Researcher: The target is a nuclear transport factor 2 family protein from Aquidulcibacter sp.

Target sequence: MTKPMMPKRELGLIALGLSLVTSPVQALTQTTMPKVTIPPTAVVTTDVAEARAAVERYFAAVDSGSAKAVRATFLPSGRIEGNLPSGFVSWTADEFAARNFRGTPPSRSPEFRRQIEWVDVAGPKSVVRITTFLGNTQAPEYFLLFKVSGEWKIGLKVF

Starting minibinder: MDENLSPEERKKHRRWFREFLIKLRKIMPDLVSEKAIETVDKNDEAFSKALDELGDRVLKRLKK

The predicted pose of the binder on its target:
Amino acid sequence: MTKPMMPKRELGLIALGLSLVTSPVQALTQTTMPKVTIPPTAVVTTDVAEARAAVERYFAAVDSGSAKAVRATFLPSGRIEGNLPSGFVSWTADEFAARNFRGTPPSRSPEFRRQIEWVDVAGPKSVVRITTFLGNTQAPEYFLLFKVSGEWKIGLKVF
Amino acid sequence: MDENLSPEERKKHRRWFREFLIKLRKIMPDLVSEKAIETVDKNDEAFSKALDELGDRVLKRLKK
Repeated sequence: MTKPMMPKRELGLIALGLSLVTSPVQALTQTTMPKVTIPPTAVVTTDVAEARAAVERYFAAVDSGSAKAVRATFLPSGRIEGNLPSGFVSWTADEFAARNFRGTPPSRSPEFRRQIEWVDVAGPKSVVRITTFLGNTQAPEYFLLFKVSGEWKIGLKVF
Repeated sequence: MDENLSPEERKKHRRWFREFLIKLRKIMPDLVSEKAIETVDKNDEAFSKALDELGDRVLKRLKK
């Protein structure tokens, strides 16, 4: 009996930042990083940098495996919408965080990487496109962010 | 708007945003009009208006 090759379901998991669980072997040493408290430099173009930083905080939260950290990167009413091989999914940020993050950093292949392709702003709104890579597979993802009370938060993630 | 981008990079961003609007319209059609898709990549002014309007519509939907 022949097992099928890994199906395209990996694209949806990649876009969600979830582990493609194959081996429990993870980096054995976590690096304790100092809390980064770099305030935004007071420059005219800081909105682009801050929107980028908000997406990078999302990446760090996902990579930590913490549902609380992931949830904190979204607006209270934030949503995630996208296509999995099993069909379309629509989650609140609460559902997304609770369903997919259990407190353990996801296991990643060495070929996993992300690239922020573009960041753009119009006043307190921003759109960010990223590409998530796993080997030869690429998954575009989009973030719509909003500056609320001086902080950039994700309102809608689309994959 | 990222002011350090070349005109070609700006055009690529507008085209990517148009792709996003097309994808988003399939998912949540009330957020994106066909007119927005037709016009958004013409110039940076159209881009900024489209992003601002999309953001307003999304925020309105998300308030509850």

How does the binder sit?

Modeller: Its first and third helices lie across the target's strands. On the first, Trp16, Phe17 and Phe20 cover target Trp118, Val127 and Tyr142. On the third, Leu51, Leu54, Val58 and Leu59 run from target Val121 to Phe146, while Asp52 and Asp56 pair with target Lys125. All structures and outcomes here come from computation rather than measurement. Each step modifies the incumbent, the best design so far.

Researcher: What does F17I/L54V do?

Modeller: It ranks far worse. Binder Phe17 normally rests against target Trp118 and Val127, and binder Leu54 against target Leu144. Smaller side chains may underfill these spots, but the variant has no reliable placement.

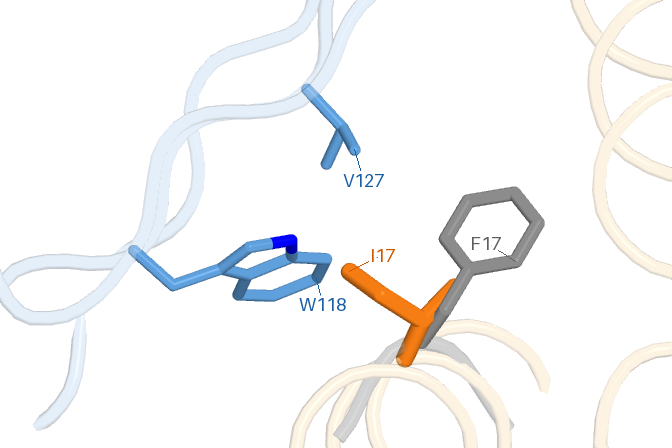
F17I overlaid on the incumbent's pose near target Trp118 and Val127, with the old side chain gray, the new orange and target residues blue. Throughout, dashed lines are the polar contacts of just the one model drawn; the text goes by what most predictions agree on, which may be fewer bonds.

Researcher: And F20M/L24I/L59M/L62F?

Modeller: It is predicted to bind far worse, with no dependable pose. All four original residues touch the target, including binder Phe20 at target Tyr142. The replacements remain hydrophobic, suggesting that shape matters too.

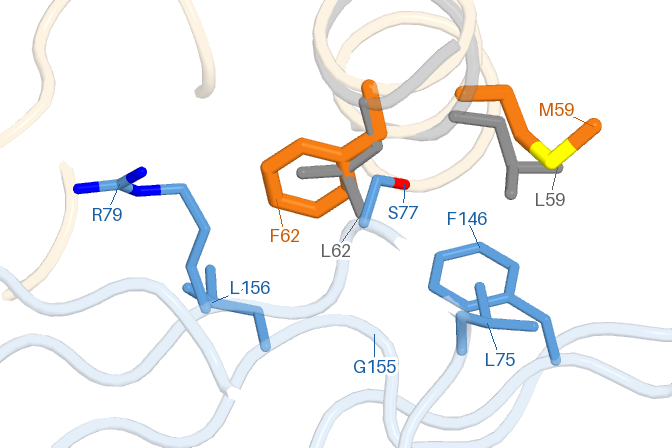
L62F and L59M overlaid on the incumbent's pose near target Ser77, Arg79 and Phe146.

Researcher: What about L24K/I27V/F47W/K63R?

Modeller: That ranks far worse. Binder Lys24 gains a salt bridge to target Glu81, and binder Trp47 a hydrogen bond to target Asp120. However, the pose shifts and binder Trp16 leaves target Glu117 and Trp118, which may outweigh those gains.

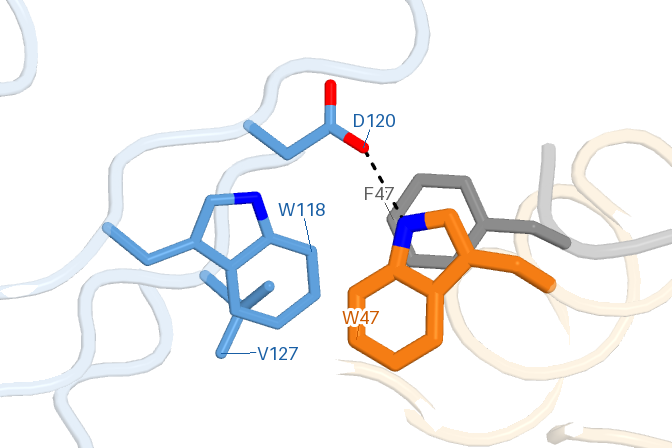
F47W beside target Trp118, Asp120 and Val127.

Researcher: How does F47L/D56E/V58A/L62D fare?

Modeller: Predicted binding is far worse, and its position is uncertain. Alanine at binder position 58 probably covers less of target Phe146, while aspartate puts a charge where binder Leu62 nestles against target Ser77, Arg79 and Gly155.

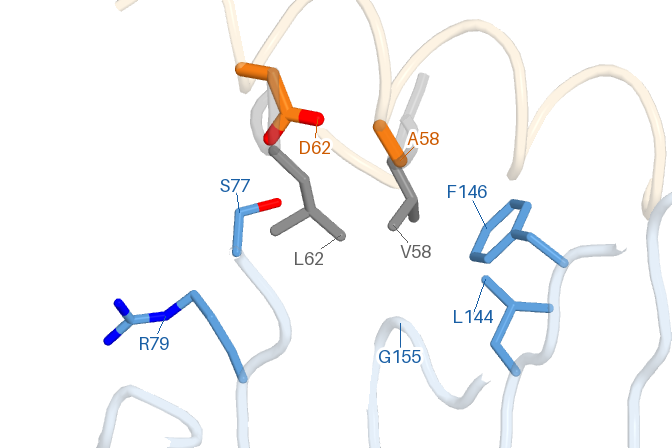
L62D and V58A overlaid on the incumbent's pose near target Arg79 and Phe146.

Researcher: And E3L/R10Y/S48A/L51V?

Modeller: It ranks far worse, without a trustworthy pose. Of these binder residues, only Leu51 is well engaged, against target Val121, Ala122 and Lys125 through Val127. Shortening it is a plausible cause, though not an isolated one.

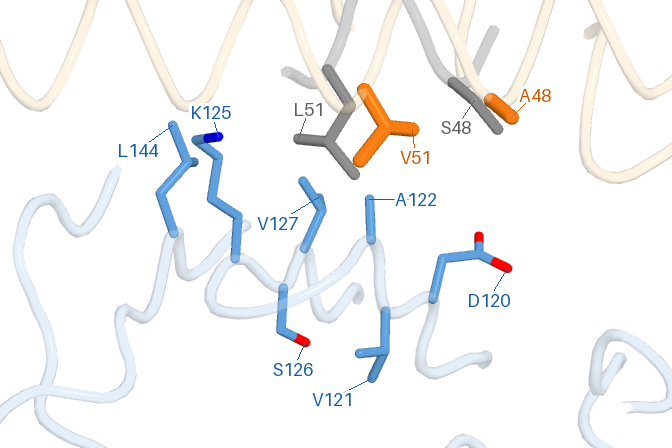
L51V and S48A near target Val121, Ala122 and Val127.

Researcher: What comes of F17D/K23R/L54Y/L59D?

Modeller: It is predicted to bind far worse and cannot be placed reliably. Binder Phe17 and Leu59 cover target Trp118 and Phe146 respectively, and burying aspartates against those rings is probably costly.

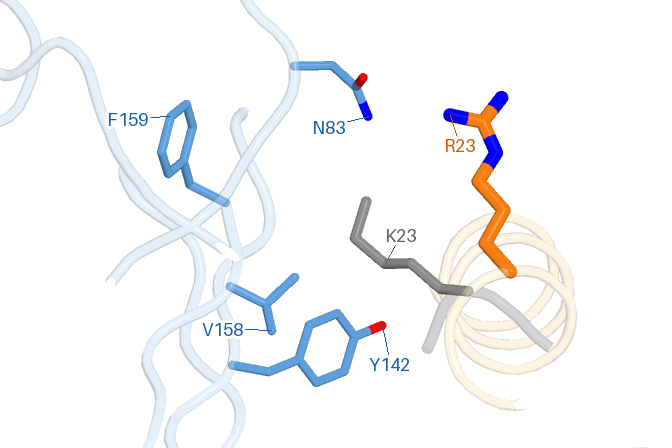
K23R near target Val158 and Phe159.

Researcher: And L51R/D52E?

Modeller: The pair ranks far worse, with no clear pose. Glutamate keeps the charge that pairs binder Asp52 with target Lys125, so suspicion falls on arginine entering binder Leu51's largely nonpolar site.

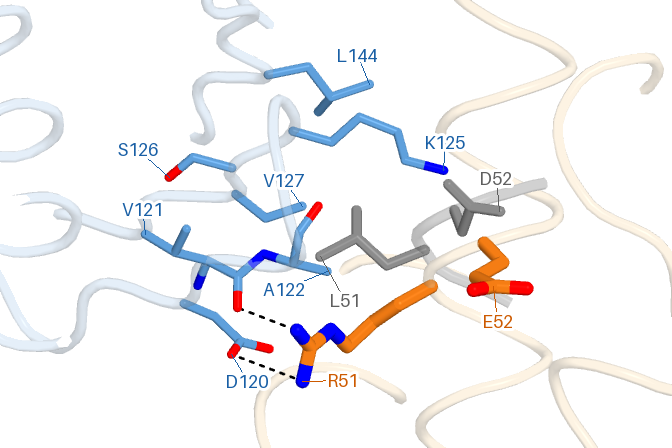
L51R and D52E near target Val121, Lys125 and Val127.

Researcher: What about M1D/H13I/I27T/M28Q?

Modeller: This ranks far worse, and its placement is unresolved. Isoleucine cannot reproduce binder His13's hydrogen bond to target Trp118, and threonine offers target Phe88 less nonpolar surface than binder Ile27. Either could contribute.

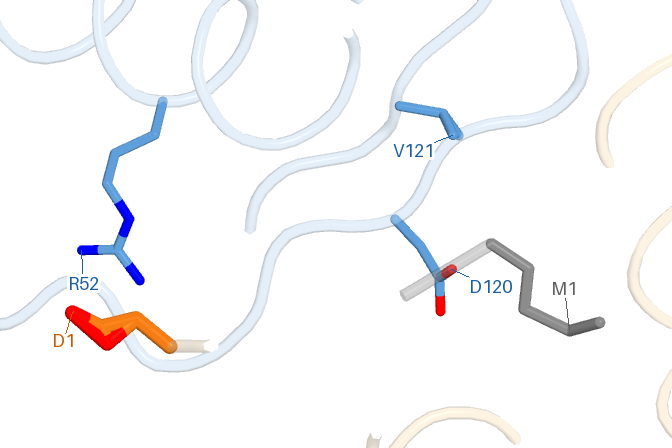
M1D overlaid on the incumbent's pose near target Arg52, Asp120 and Val121.

Researcher: How about W16H/F17Y/L62E/K63M?

Modeller: It is predicted to bind far worse. Binder Trp16 and Phe17 both lean on target Trp118, so changing them together may disturb that cluster. Without a credible pose, the new contacts are unknown.

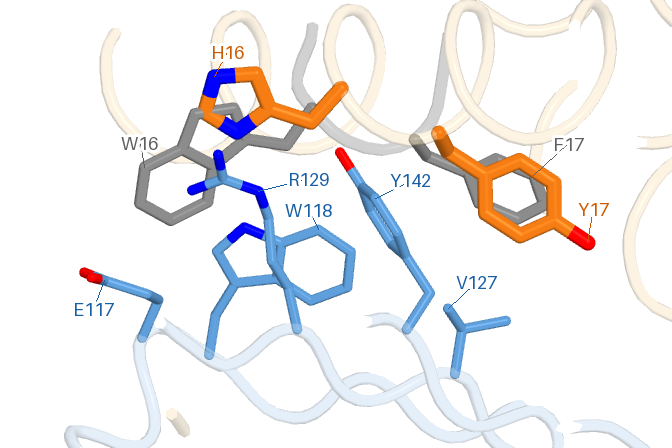
W16H and F17Y near target Trp118, Val127 and Arg129.

Researcher: And M1F/I27V?

Modeller: That ranks far worse. Binder position 1 only grazes the target either way. Binder Val27 keeps target Phe88 but loses Glu81, and binder Lys23 lets go of target Val158 and Phe159, suggesting that this end of the helix loosens.

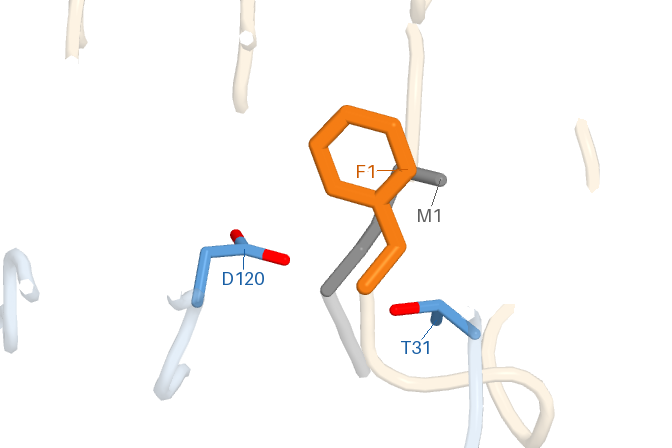
M1F near target Thr31 and Asp120, with the old binder overlaid on the new pose.

Researcher: What does E3P/H13R do?

Modeller: It ranks better and becomes the incumbent. Binder Arg13 stays against target Trp118, trading histidine's hydrogen bond for a salt bridge to target Asp120. Binder Pro3 settles against target Thr41 and Val44, whereas glutamate only brushes Thr45. Binder Arg61 also pairs with target Glu81. Both charge pairing and added packing may help.

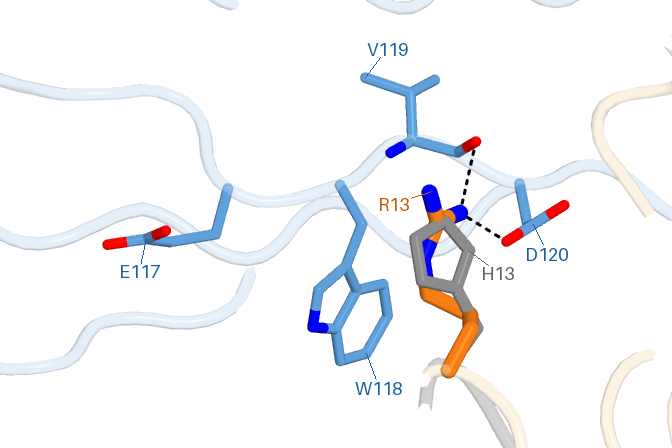
H13R beside target Trp118 and Asp120.

Researcher: And L5A/I27M/M28Q/R61Y?

Modeller: This is predicted to bind better, and all four replacements carry forward. Binder Ile27 only skims the target in the preceding design, whereas flexible Met27 reaches target Gly82, Phe88 and Val158. Binder Gln28 and Tyr61 hydrogen-bond to target Glu81, replacing Arg61's salt bridge, and the tyrosine lies against target Arg79. Binder position 5 makes no lasting contact. The credit cannot be divided.

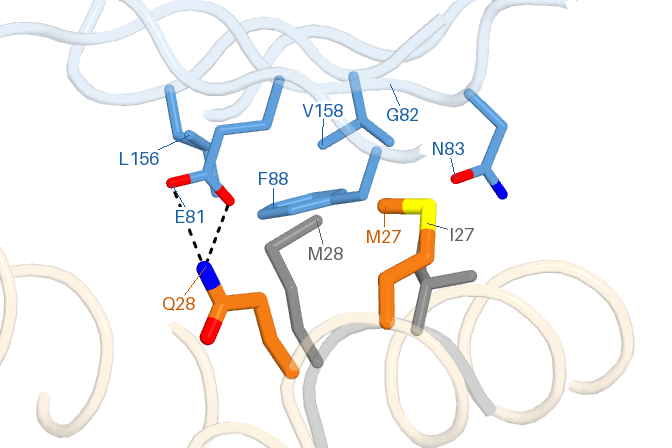
I27M and M28Q near target Glu81, Phe88 and Val158.

Researcher: What about R13H/W16E/R25K/K49A?

Modeller: It ranks about level, so the incumbent stays. Binder His13 hydrogen-bonds to target Asp120 in place of the salt bridge, while binder Glu16 gains a salt bridge to target Arg129 and a hydrogen bond to Trp118. These may offset each other. Binder positions 25 and 49 remain unengaged.

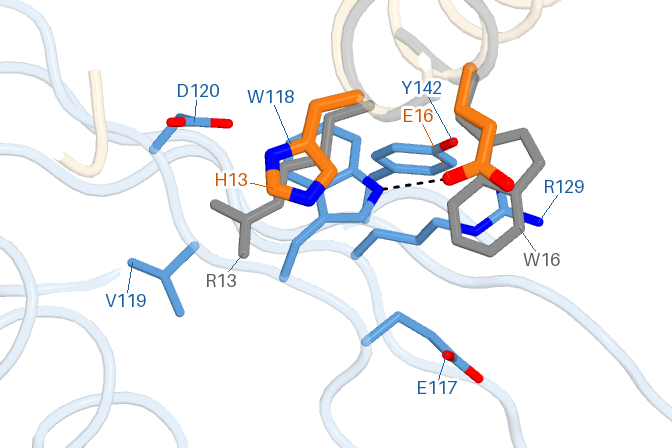
W16E and R13H near target Trp118, Asp120 and Arg129.

Researcher: And D52R/Y61D?

Modeller: Predicted binding is about the same, and neither is kept. Binder Arg52 loses the salt bridge to target Lys125, and binder Asp61 sits near the like-charged target Glu81. Both look unfavorable, so the contacts do not readily explain the tie.

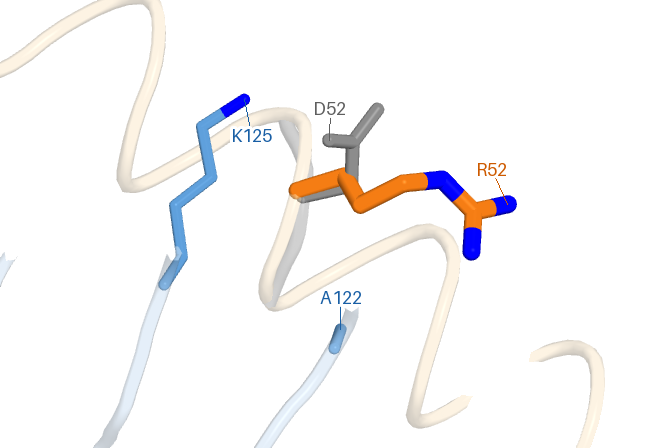
D52R beside target Ala122 and Lys125.

Researcher: How does F17E/S48Y/Y61H/L62N fare?

Modeller: It ranks far worse, lacking a reliable pose. Binder Phe17 covers target Val127, and binder Leu62 meets target Ser77, Arg79 and Gly155. Polar replacements may suit those spots poorly.

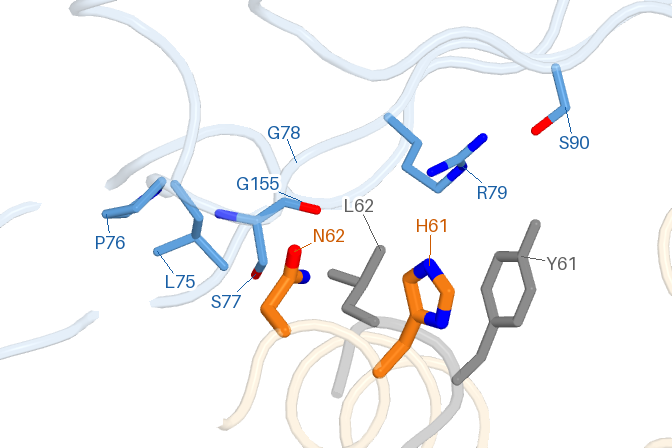
L62N and Y61H overlaid on the incumbent's pose near target Ser77, Arg79 and Gly155.

Researcher: And P3E/M27I/V58F/Y61R?

Modeller: It is predicted to bind far worse. Binder Phe58 adds contact with target Leu144 and Gly155, but binder Glu3 loses target Thr41, binder Ile27 keeps only target Phe88, and binder Arg61 disengages. The extra bulk apparently fails to compensate.

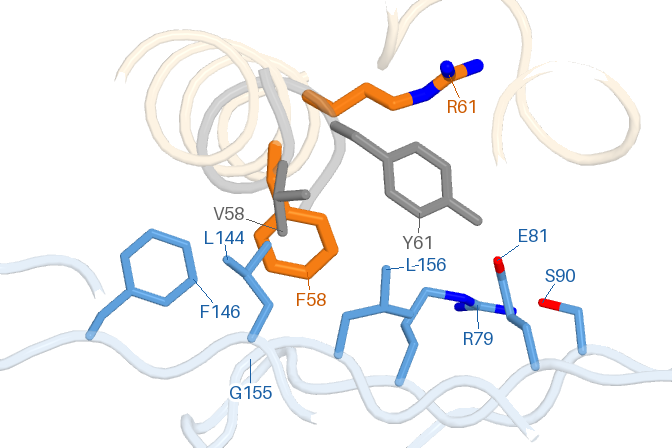
V58F and Y61R near target Arg79, Glu81 and Phe146.

Researcher: What does W16E/L62H do?

Modeller: The ranking is essentially unchanged, and the incumbent remains. Binder Glu16 again trades tryptophan packing for a salt bridge to target Arg129. Binder His62 gains a hydrogen bond to target Glu81 as binder Tyr61 loses its own, possibly an even exchange.

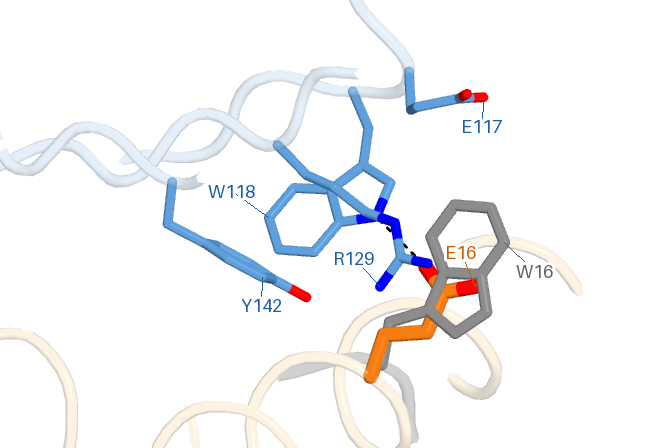
W16E beside target Trp118, Arg129 and Tyr142.

Researcher: And L24D/L31F?

Modeller: That ranks far worse, with no dependable placement. Binder Leu24 and Leu31 merely brush target Val158 and Leu156, so direct contacts explain little. The binder's own packing might be disturbed.

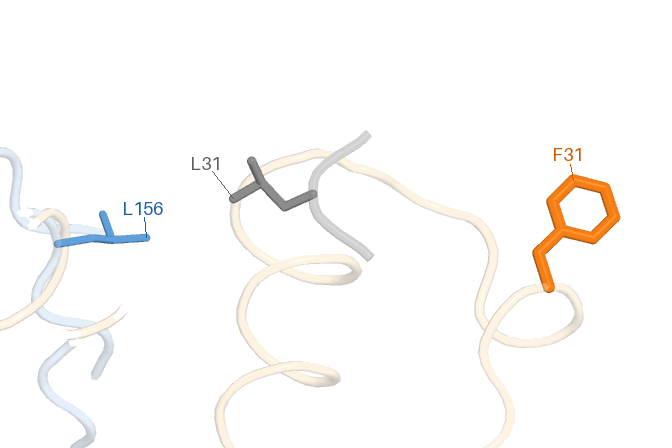
L31F overlaid on the incumbent's pose near target Leu156.

Researcher: What about L24M/S48A/L54P/Y61F?

Modeller: It is predicted to bind far worse, and no convincing pose emerges. Proline may distort the helix where binder Leu54 meets target Leu144, and binder Phe61 lacks the hydroxyl for bonding to target Glu81.

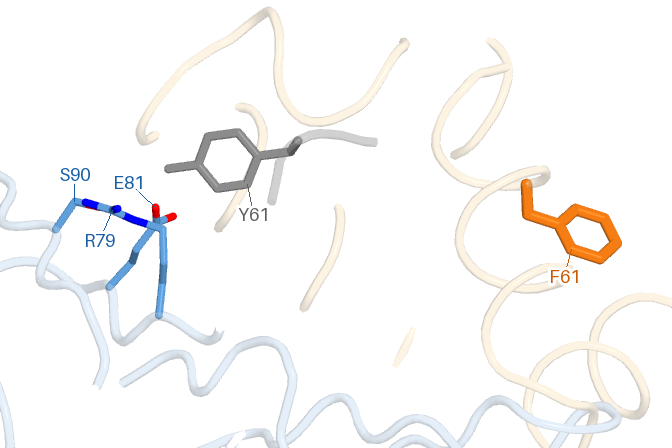
Y61F overlaid on the incumbent's pose near target Arg79, Glu81 and Ser90.

Researcher: Which design ranks best overall?

Modeller: The one carrying E3P/L5A/H13R/I27M/M28Q/R61Y. It ranks better than the start and has a confidently predicted interface.

Its sequence: MDPNASPEERKKRRRWFREFLIKLRKMQPDLVSEKAIETVDKNDEAFSKALDELGDRVLKYLKK

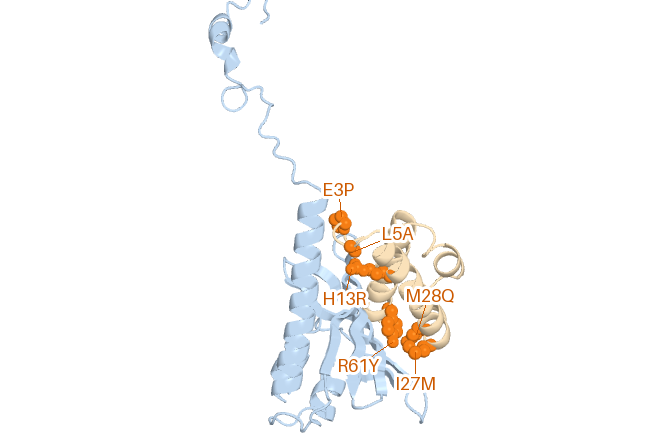
The final complex, with the target pale blue, the binder pale orange and side chains that differ from the start as orange spheres.

Researcher: What does this target want from a binder?

Modeller: The predictions favor a hydrophobic center, with binder Phe17, Phe20, Leu51, Leu54, Val58 and Leu59 covering target Val127, Tyr142, Leu144 and Phe146. Around it, they favor binder Pro3 against the target helix, Met27 against target Phe88, Arg13 opposite target Asp120, and hydrogen-bond donors at binder positions 28 and 61 for target Glu81. Because replacements come in groups, these individual preferences are inferences.

Binder positions 16, 52, 61 and 62 tolerate charged or polar replacements in some combinations. The predictions argue against charging or shrinking the central hydrophobic residues, putting proline within the third helix, or placing a beta-branched side chain at binder position 27.